Side-chain replacements in a minibinder against LSm6

The target was the U6 snRNA-associated Sm-like protein LSm6 from Colletotrichum.

Target sequence: MENGNISQGEGKDPSSFLSDIIGNPVTVKLNSGVVYKGELQSVDGYMNIALEKTEEYVNGVKRRAYGDAFVRGNNVMYISADS

Starting minibinder sequence: SNAIERMVDEIREALFEERQEYMDKVMDGDPTEEEIEEFIEFAEEQIRIEREILRKYGDEITDLQKLQLELDIEFNKMLLRRLRQ

Every structure described here, and every gain, loss or tie, was computed rather than measured.

Mutant 1. The first replacement was Leu64 to His, in the binder's third helix, where the leucine rested against the target's Asp13. The model reported essentially unaltered binding. Histidine formed a hydrogen bond to Asp13, apparently a fair trade for the leucine's packing. The starting design remained the reference, meaning the best design so far, on which each new mutant was built.

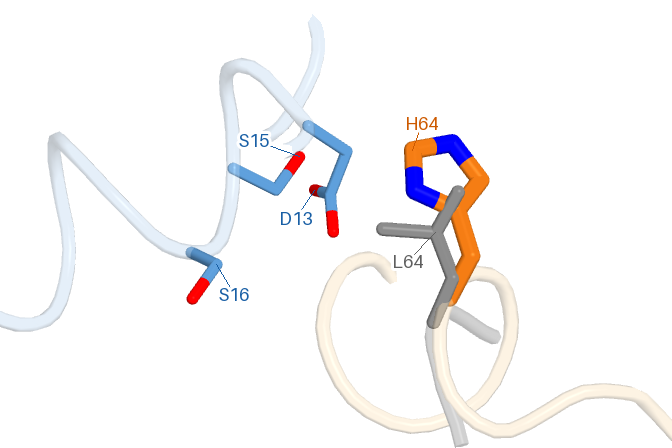
Binder Leu64 to His is shown near target Asp13, Ser15 and Ser16, with the old side chain in gray, the new one in orange and the target's residues in blue. Dashes in these pictures mark polar contacts in a single prediction; the text counts only contacts that most of the models share.

Mutant 2. Next came Gln20 to Lys, in the binder's first helix. The glutamine only grazed the target's Asn48 and Arg72. Between mutant and reference, the predicted advantage went to the reference. No reliable bound arrangement emerged, so there were no new contacts to inspect, but a positive lysine would plausibly have been repelled by the positive Arg72.

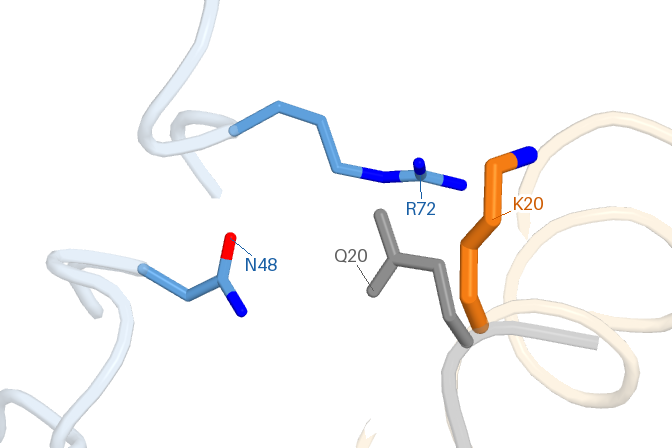
Binder Gln20 to Lys is shown near target Asn48 and Arg72, with the mutant overlaid on the reference's pose.

Mutant 3. Three binder replacements came together: Arg19 to Lys, Phe75 to Tyr and Arg81 to Gly. Arg19 made a salt bridge with the target's Asp44, and Arg81 brushed its Gln41. Phe75 lay on a patch of target strand residues: Ser42, Val43, Asp44, Asn48, Ile49 and Phe70. With these changes in place, the binder was predicted to bind far more loosely, and the set was dropped. The model could not settle on a complex. Tyrosine's hydroxyl may have fitted the patch poorly, and glycine may have weakened the third helix, but the effects could not be separated.

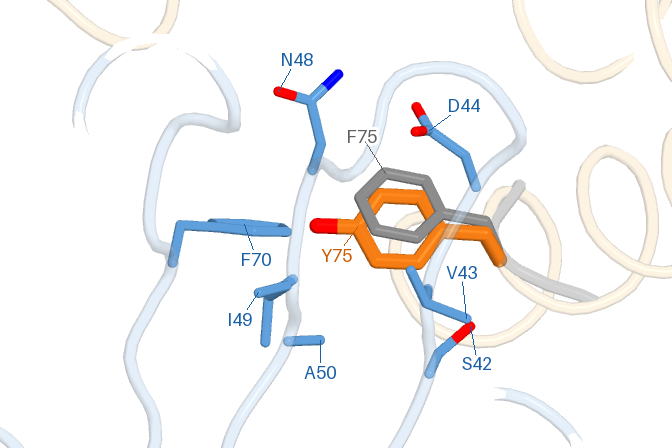
Binder Phe75 to Tyr is overlaid on the reference's pose, among target Ser42, Val43, Asp44, Asn48, Ile49, Ala50 and Phe70.

Mutant 4. Met23 to Tyr changed a residue of the binder's first helix that leaned on the target's Arg72 and hydrogen-bonded to it through the backbone. The computed verdict on binding was a loss, so methionine stayed. The mutant could not be placed with confidence. Perhaps a rigid ring did not fit where a slender, flexible chain had.

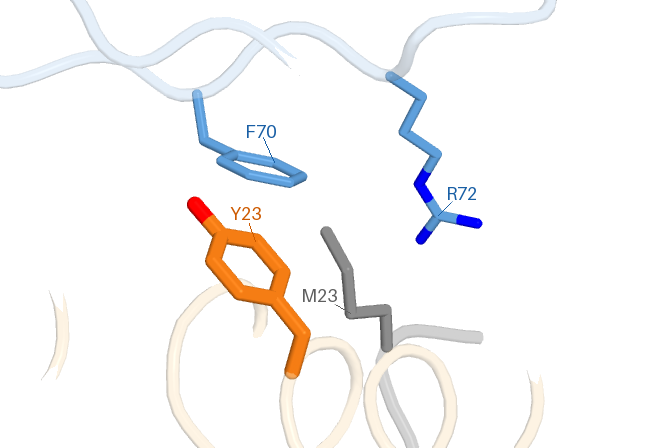
Binder Met23 to Tyr is shown beside target Phe70 and Arg72.

Mutant 5. Gln20 to Glu returned to the binder glutamine that lightly touched the target's Asn48 and Arg72. By the model's estimate, this left the binder holding the target more tightly. Glutamate made a hydrogen bond to Asn48 and a salt bridge with Arg72. Since it has nearly the shape of glutamine, and lysine had done worse here, charge complementarity was the likely reason. This mutant became the reference.

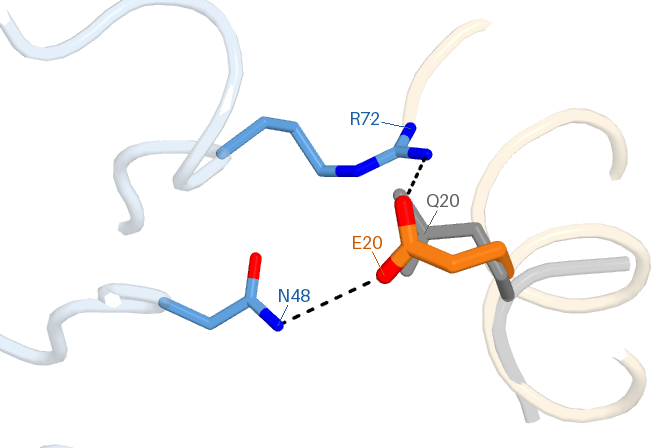
Binder Gln20 to Glu is shown with target Asn48 and Arg72.

Mutant 6. Arg81 to Lys altered a residue of the binder's third helix that had no lasting contact with the target in the current reference. Introducing it was predicted to leave binding about the same. Lysine found no steady partner either, as seemed reasonable for a swap that kept the charge at the margin of the interface. The reference was unchanged.

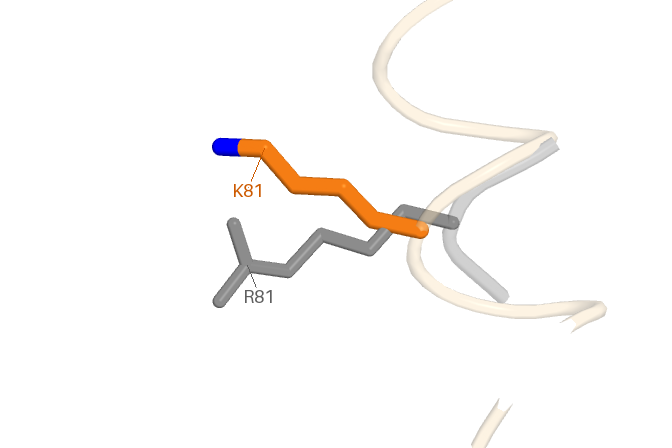
Binder Arg81 to Lys is shown, with no target residue near enough to draw.

Mutant 7. Leu64 to Glu revisited a binder leucine that by now only skimmed the target's Asp13 and Ser15. The model reported improved binding. Glutamate settled against Ser15 and hydrogen-bonded to both its side chain and its backbone. Ser15 lies near the start of a target helix, where exposed backbone NH groups often welcome a carboxylate. Those bonds presumably outweighed the cost of approaching the negative Asp13. Glu64 joined Glu20 in the new reference.

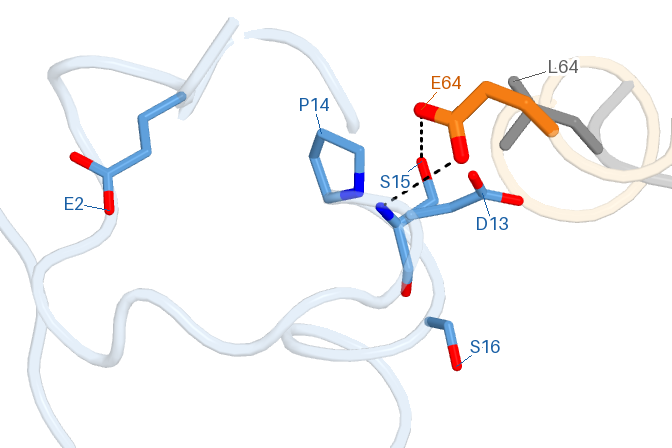
Binder Leu64 to Glu is shown with target Glu2, Asp13, Pro14, Ser15 and Ser16.

Mutant 8. This binder combined Glu13 to Ile, Leu67 to Gln and Gln68 to Ser. Leu67 sat against the target's Ser15 and Ser16, while Glu13 and Gln68 had glancing contacts with its Tyr46 and Ser15, respectively. Against the reference, the predicted result was roughly a tie, and none was kept. Ile13 and Ser68 remained peripheral, and Gln67 retained only Ser16. Elsewhere, binder Glu64 lost its packing and a hydrogen bond with Ser15, and binder Asp72 lost its bond to the backbone of target Gly45. New packing between binder Asp28 and target Arg72 may have offered some compensation.

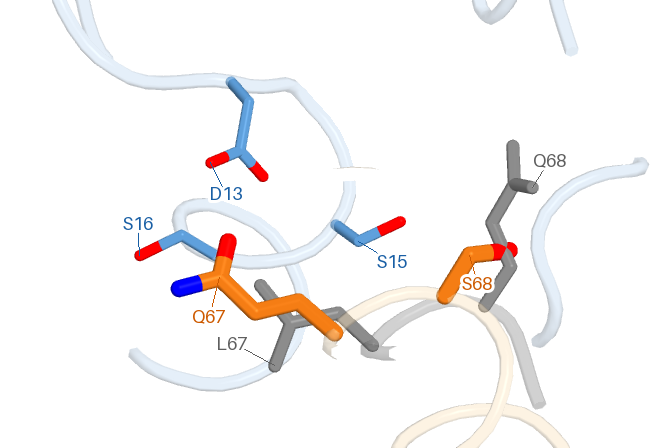
Binder Leu67 to Gln and Gln68 to Ser are shown near target Asp13, Ser15 and Ser16.

Mutant 9. Phe75 to Asp replaced the binder ring that covered the target's strand patch, including Val43, Asp44, Ile49 and Phe70. Once aspartate was in place, the binder was expected to bind far more loosely, and phenylalanine was retained. No dependable complex was found. The replacement probably cost twice over, removing a broad nonpolar surface and putting a negative charge beside Asp44.

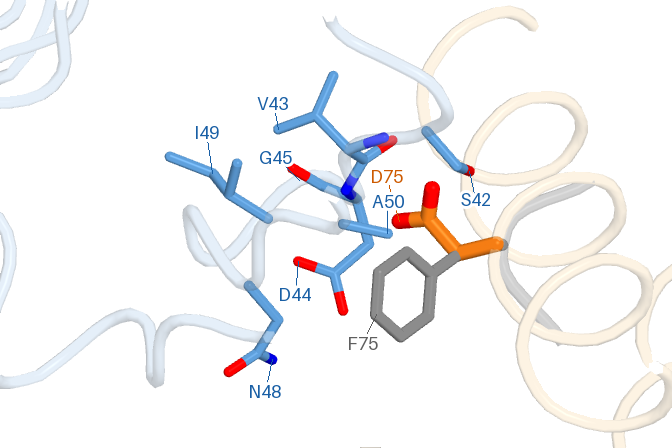
Binder Phe75 to Asp is overlaid on the reference's pose, among target Ser42, Val43, Asp44, Gly45, Asn48, Ile49 and Ala50.

Mutant 10. Gln68 to Leu changed a residue of the binder's third helix that just reached the target's Ser15. The computed call was no real change in binding, and the reference stood. Leucine packed against Ser15, but binder Glu64 lost its packing and a hydrogen bond there, and binder Asp72 lost its bond to the backbone of target Gly45. The new contact seemed to come at its neighbors' expense.

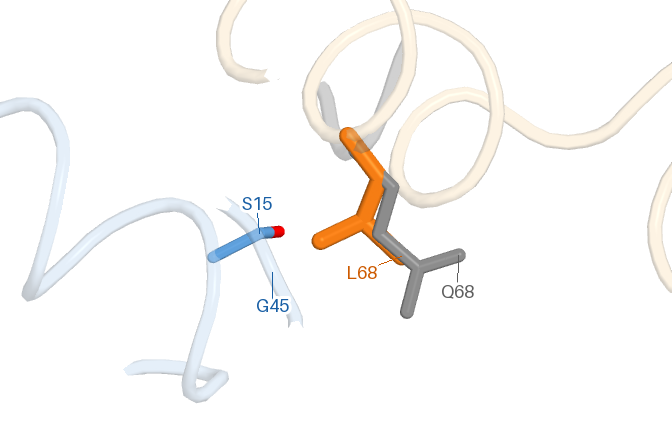
Binder Gln68 to Leu is shown with target Ser15 and Gly45.

Mutant 11. Arg19 to Leu, Asp24 to Glu and Arg81 to Ile were made together. The binder's Arg19 and Asp24 formed salt bridges with the target's Asp44 and Arg72, respectively, and Arg81 grazed its Gln41. By the model's reckoning, the trio left the binder holding on far less tightly, and it was discarded. The binder shifted and both bridges vanished. Leu19 scarcely reached target Asp44 and Asn48, Glu24 only brushed Arg72, and Ile81 had no steady partner. Losing the charge pairs was a plausible cause, though no one replacement could be assigned the whole loss.

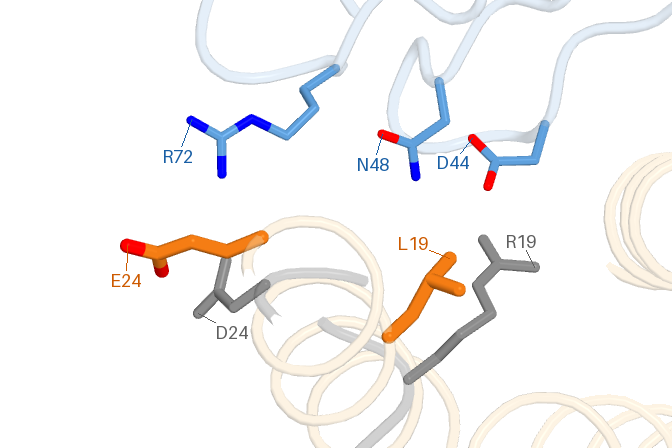
Binder Arg19 to Leu and Asp24 to Glu are shown with target Asp44, Asn48 and Arg72.

Mutant 12. Here the binder received Glu13 to Val, Arg19 to Lys and Gly29 to Glu. Glu13 lightly touched the target's Tyr46, Arg19 paired with its Asp44, and Gly29 sat in a loop without a steady target contact. Introducing the three was predicted to raise binding, and all entered the reference. Lys19 kept the salt bridge and also lay against Tyr46, while Val13 and Glu29 made no lasting contact. New hydrogen bonds joined the backbone of binder Arg12, and also binder Gln46, to target Tyr46, and binder Glu20 to target Asn74. Closer engagement of Tyr46 may have explained the gain, but the credit belonged to the set. Lysine's presence here suggested that the trouble in mutant 3 lay with the other replacements.

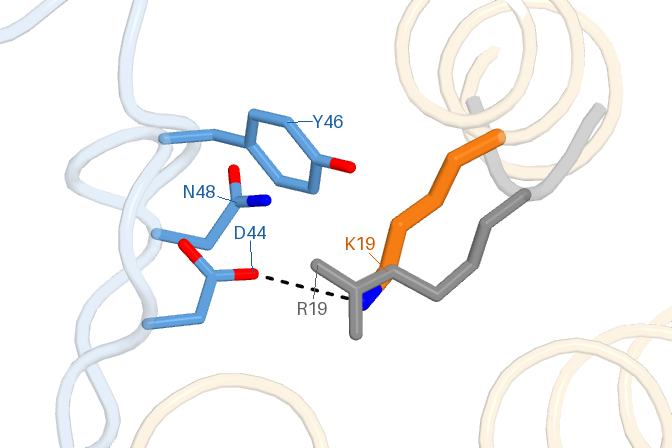
Binder Arg19 to Lys is shown with target Asp44, Tyr46 and Asn48.

Mutant 13. Asp24 to Glu was then tested alone, lengthening a binder side chain that formed a salt bridge with the target's Arg72. The model reported impaired binding, so aspartate stayed. Glutamate made only a faint contact with Arg72. The backbone of binder Glu20 lost its hydrogen bond to that arginine, and binder Gln46 lost its bond to target Tyr46. With the charge unchanged, the extra methylene had probably spoiled the geometry.

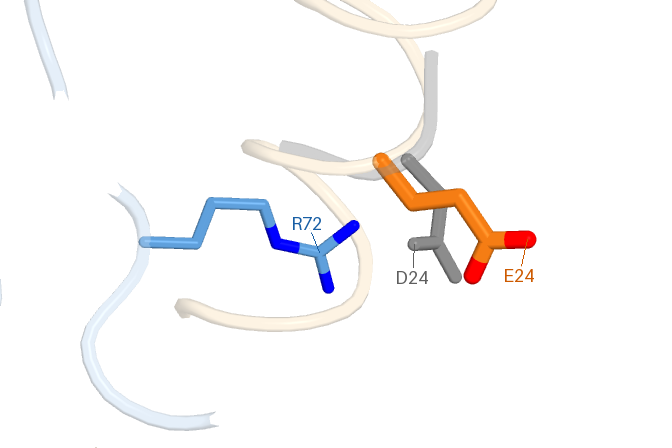
Binder Asp24 to Glu is shown beside target Arg72.

Mutant 14. Asp24 to Glu was combined with Leu71 to Phe and Arg81 to Tyr. In the reference, binder Asp24 paired with the target's Arg72, Leu71 nestled against its Ser15, Ser19 and Asp44, and Arg81 skimmed its Gln41. The predicted advantage lay with the reference by a wide margin. No trustworthy bound structure emerged. The loss exceeded that from Glu24 alone, possibly because phenylalanine crowded the leucine's site, although a contribution from Tyr81 could not be excluded.

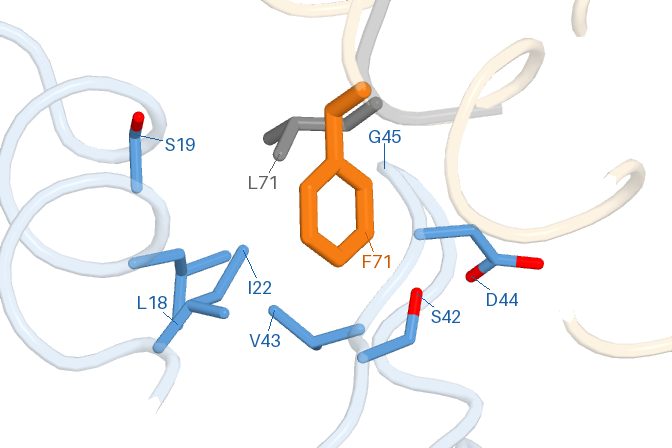
Binder Leu71 to Phe is overlaid on the reference's pose, among target Leu18, Ser19, Ile22, Ser42, Val43, Asp44 and Gly45.

Mutant 15. Phe16 to Asn replaced a ring in the binder's first helix that rested on the target's Tyr46. With asparagine in place, the binder was modelled as binding more loosely, and the change was not kept. Asn16 still met Tyr46, but the binder shifted, and its Arg12 and Lys19 lost their contacts with that tyrosine. Binder Glu20 gained contacts with target Tyr46 and Asn48 but came close to the like-charged Asp44. The phenyl ring had probably helped hold this whole region in register.

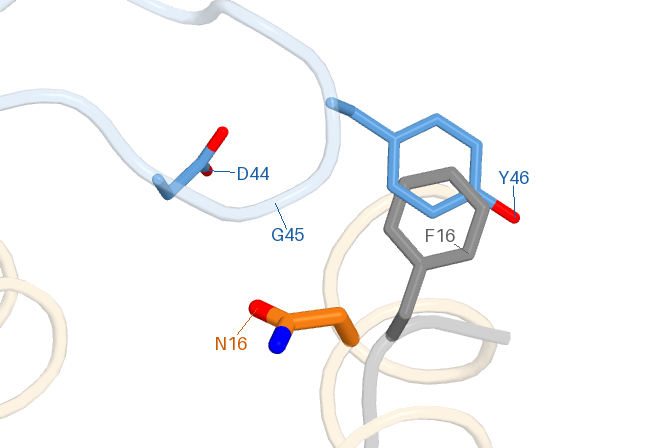
Binder Phe16 to Asn is shown with target Asp44, Gly45 and Tyr46, with the reference overlaid on the mutant's pose.

Mutant 16. Arg82 to Glu reversed a charge in the binder's third helix. The arginine hydrogen-bonded to the target's Gln41 and the backbone of its Leu51 and Ala69, and lay against its Asp68 in a salt bridge. The computed verdict was a large loss of binding, and arginine was retained. The binder took up a different position, with Glu82 against target Tyr46. Glutamate cannot donate hydrogen bonds to backbone carbonyls and would repel Asp68, which likely explained why it left the site.

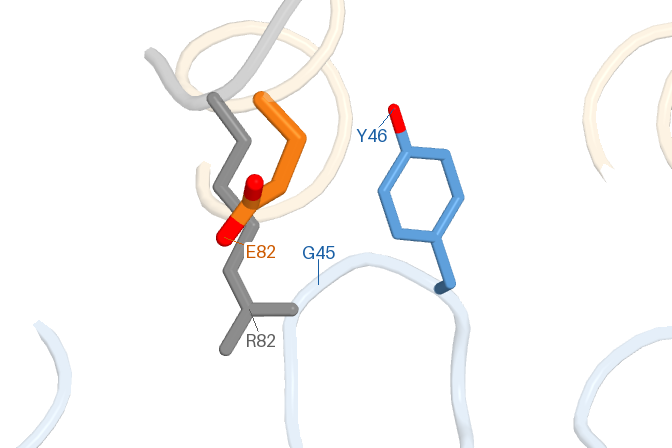
Binder Arg82 to Glu is shown with target Gly45 and Tyr46, with the reference overlaid on the mutant's pose.

The best design overall was mutant 12, carrying Glu13 to Val, Arg19 to Lys, Gln20 to Glu, Gly29 to Glu and Leu64 to Glu. It was predicted to bind far better than the starting design, and its interface was modelled with confidence.

Final sequence: SNAIERMVDEIRVALFEEKEEYMDKVMDEDPTEEEIEEFIEFAEEQIRIEREILRKYGDEITDEQKLQLELDIEFNKMLLRRLRQ

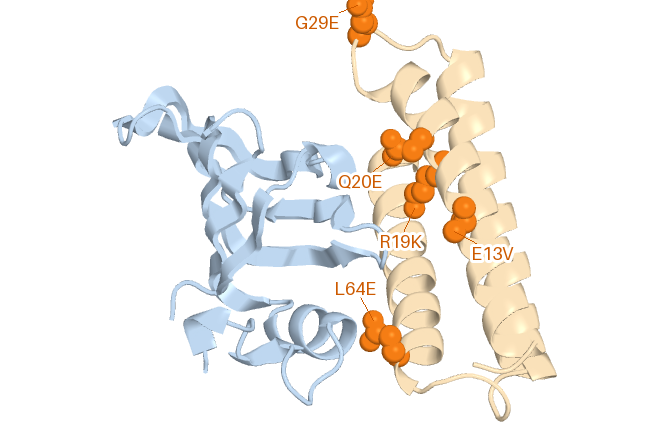
The whole final complex is shown with the target in pale blue, the binder in pale orange and the side chains that differ from the start as orange spheres.

Along the binder's first helix, the predictions favored negative charge around the target's Arg72: glutamate at position 20 and the shorter aspartate at 24, joined by Asp28 in the following loop. The binder's flexible Met23 and Met27 covered target Phe70 and Arg72. A positive residue at binder position 19, lysine in the best design, paired with target Asp44. The binder's aromatic Phe16 lay on target Tyr46, supported by binder Arg12 and Gln46.

Along the third helix, they favored phenylalanine at 75 on the target's strands, flanked by binder Leu71 and Met78. They also favored arginine at 82, for target Asp68 and the nearby backbone, and glutamate at 64, for target Ser15. Nothing tried at binder positions 67, 68 or 81 brought a predicted gain.

The predictions argued against lysine at binder position 20, tyrosine at 23, glutamate at 24, asparagine at 16 and, most strongly, aspartate at 75 or glutamate at 82. Leucine at 19, phenylalanine at 71 and tyrosine at 75 were also suspect, though each was tested only alongside other replacements.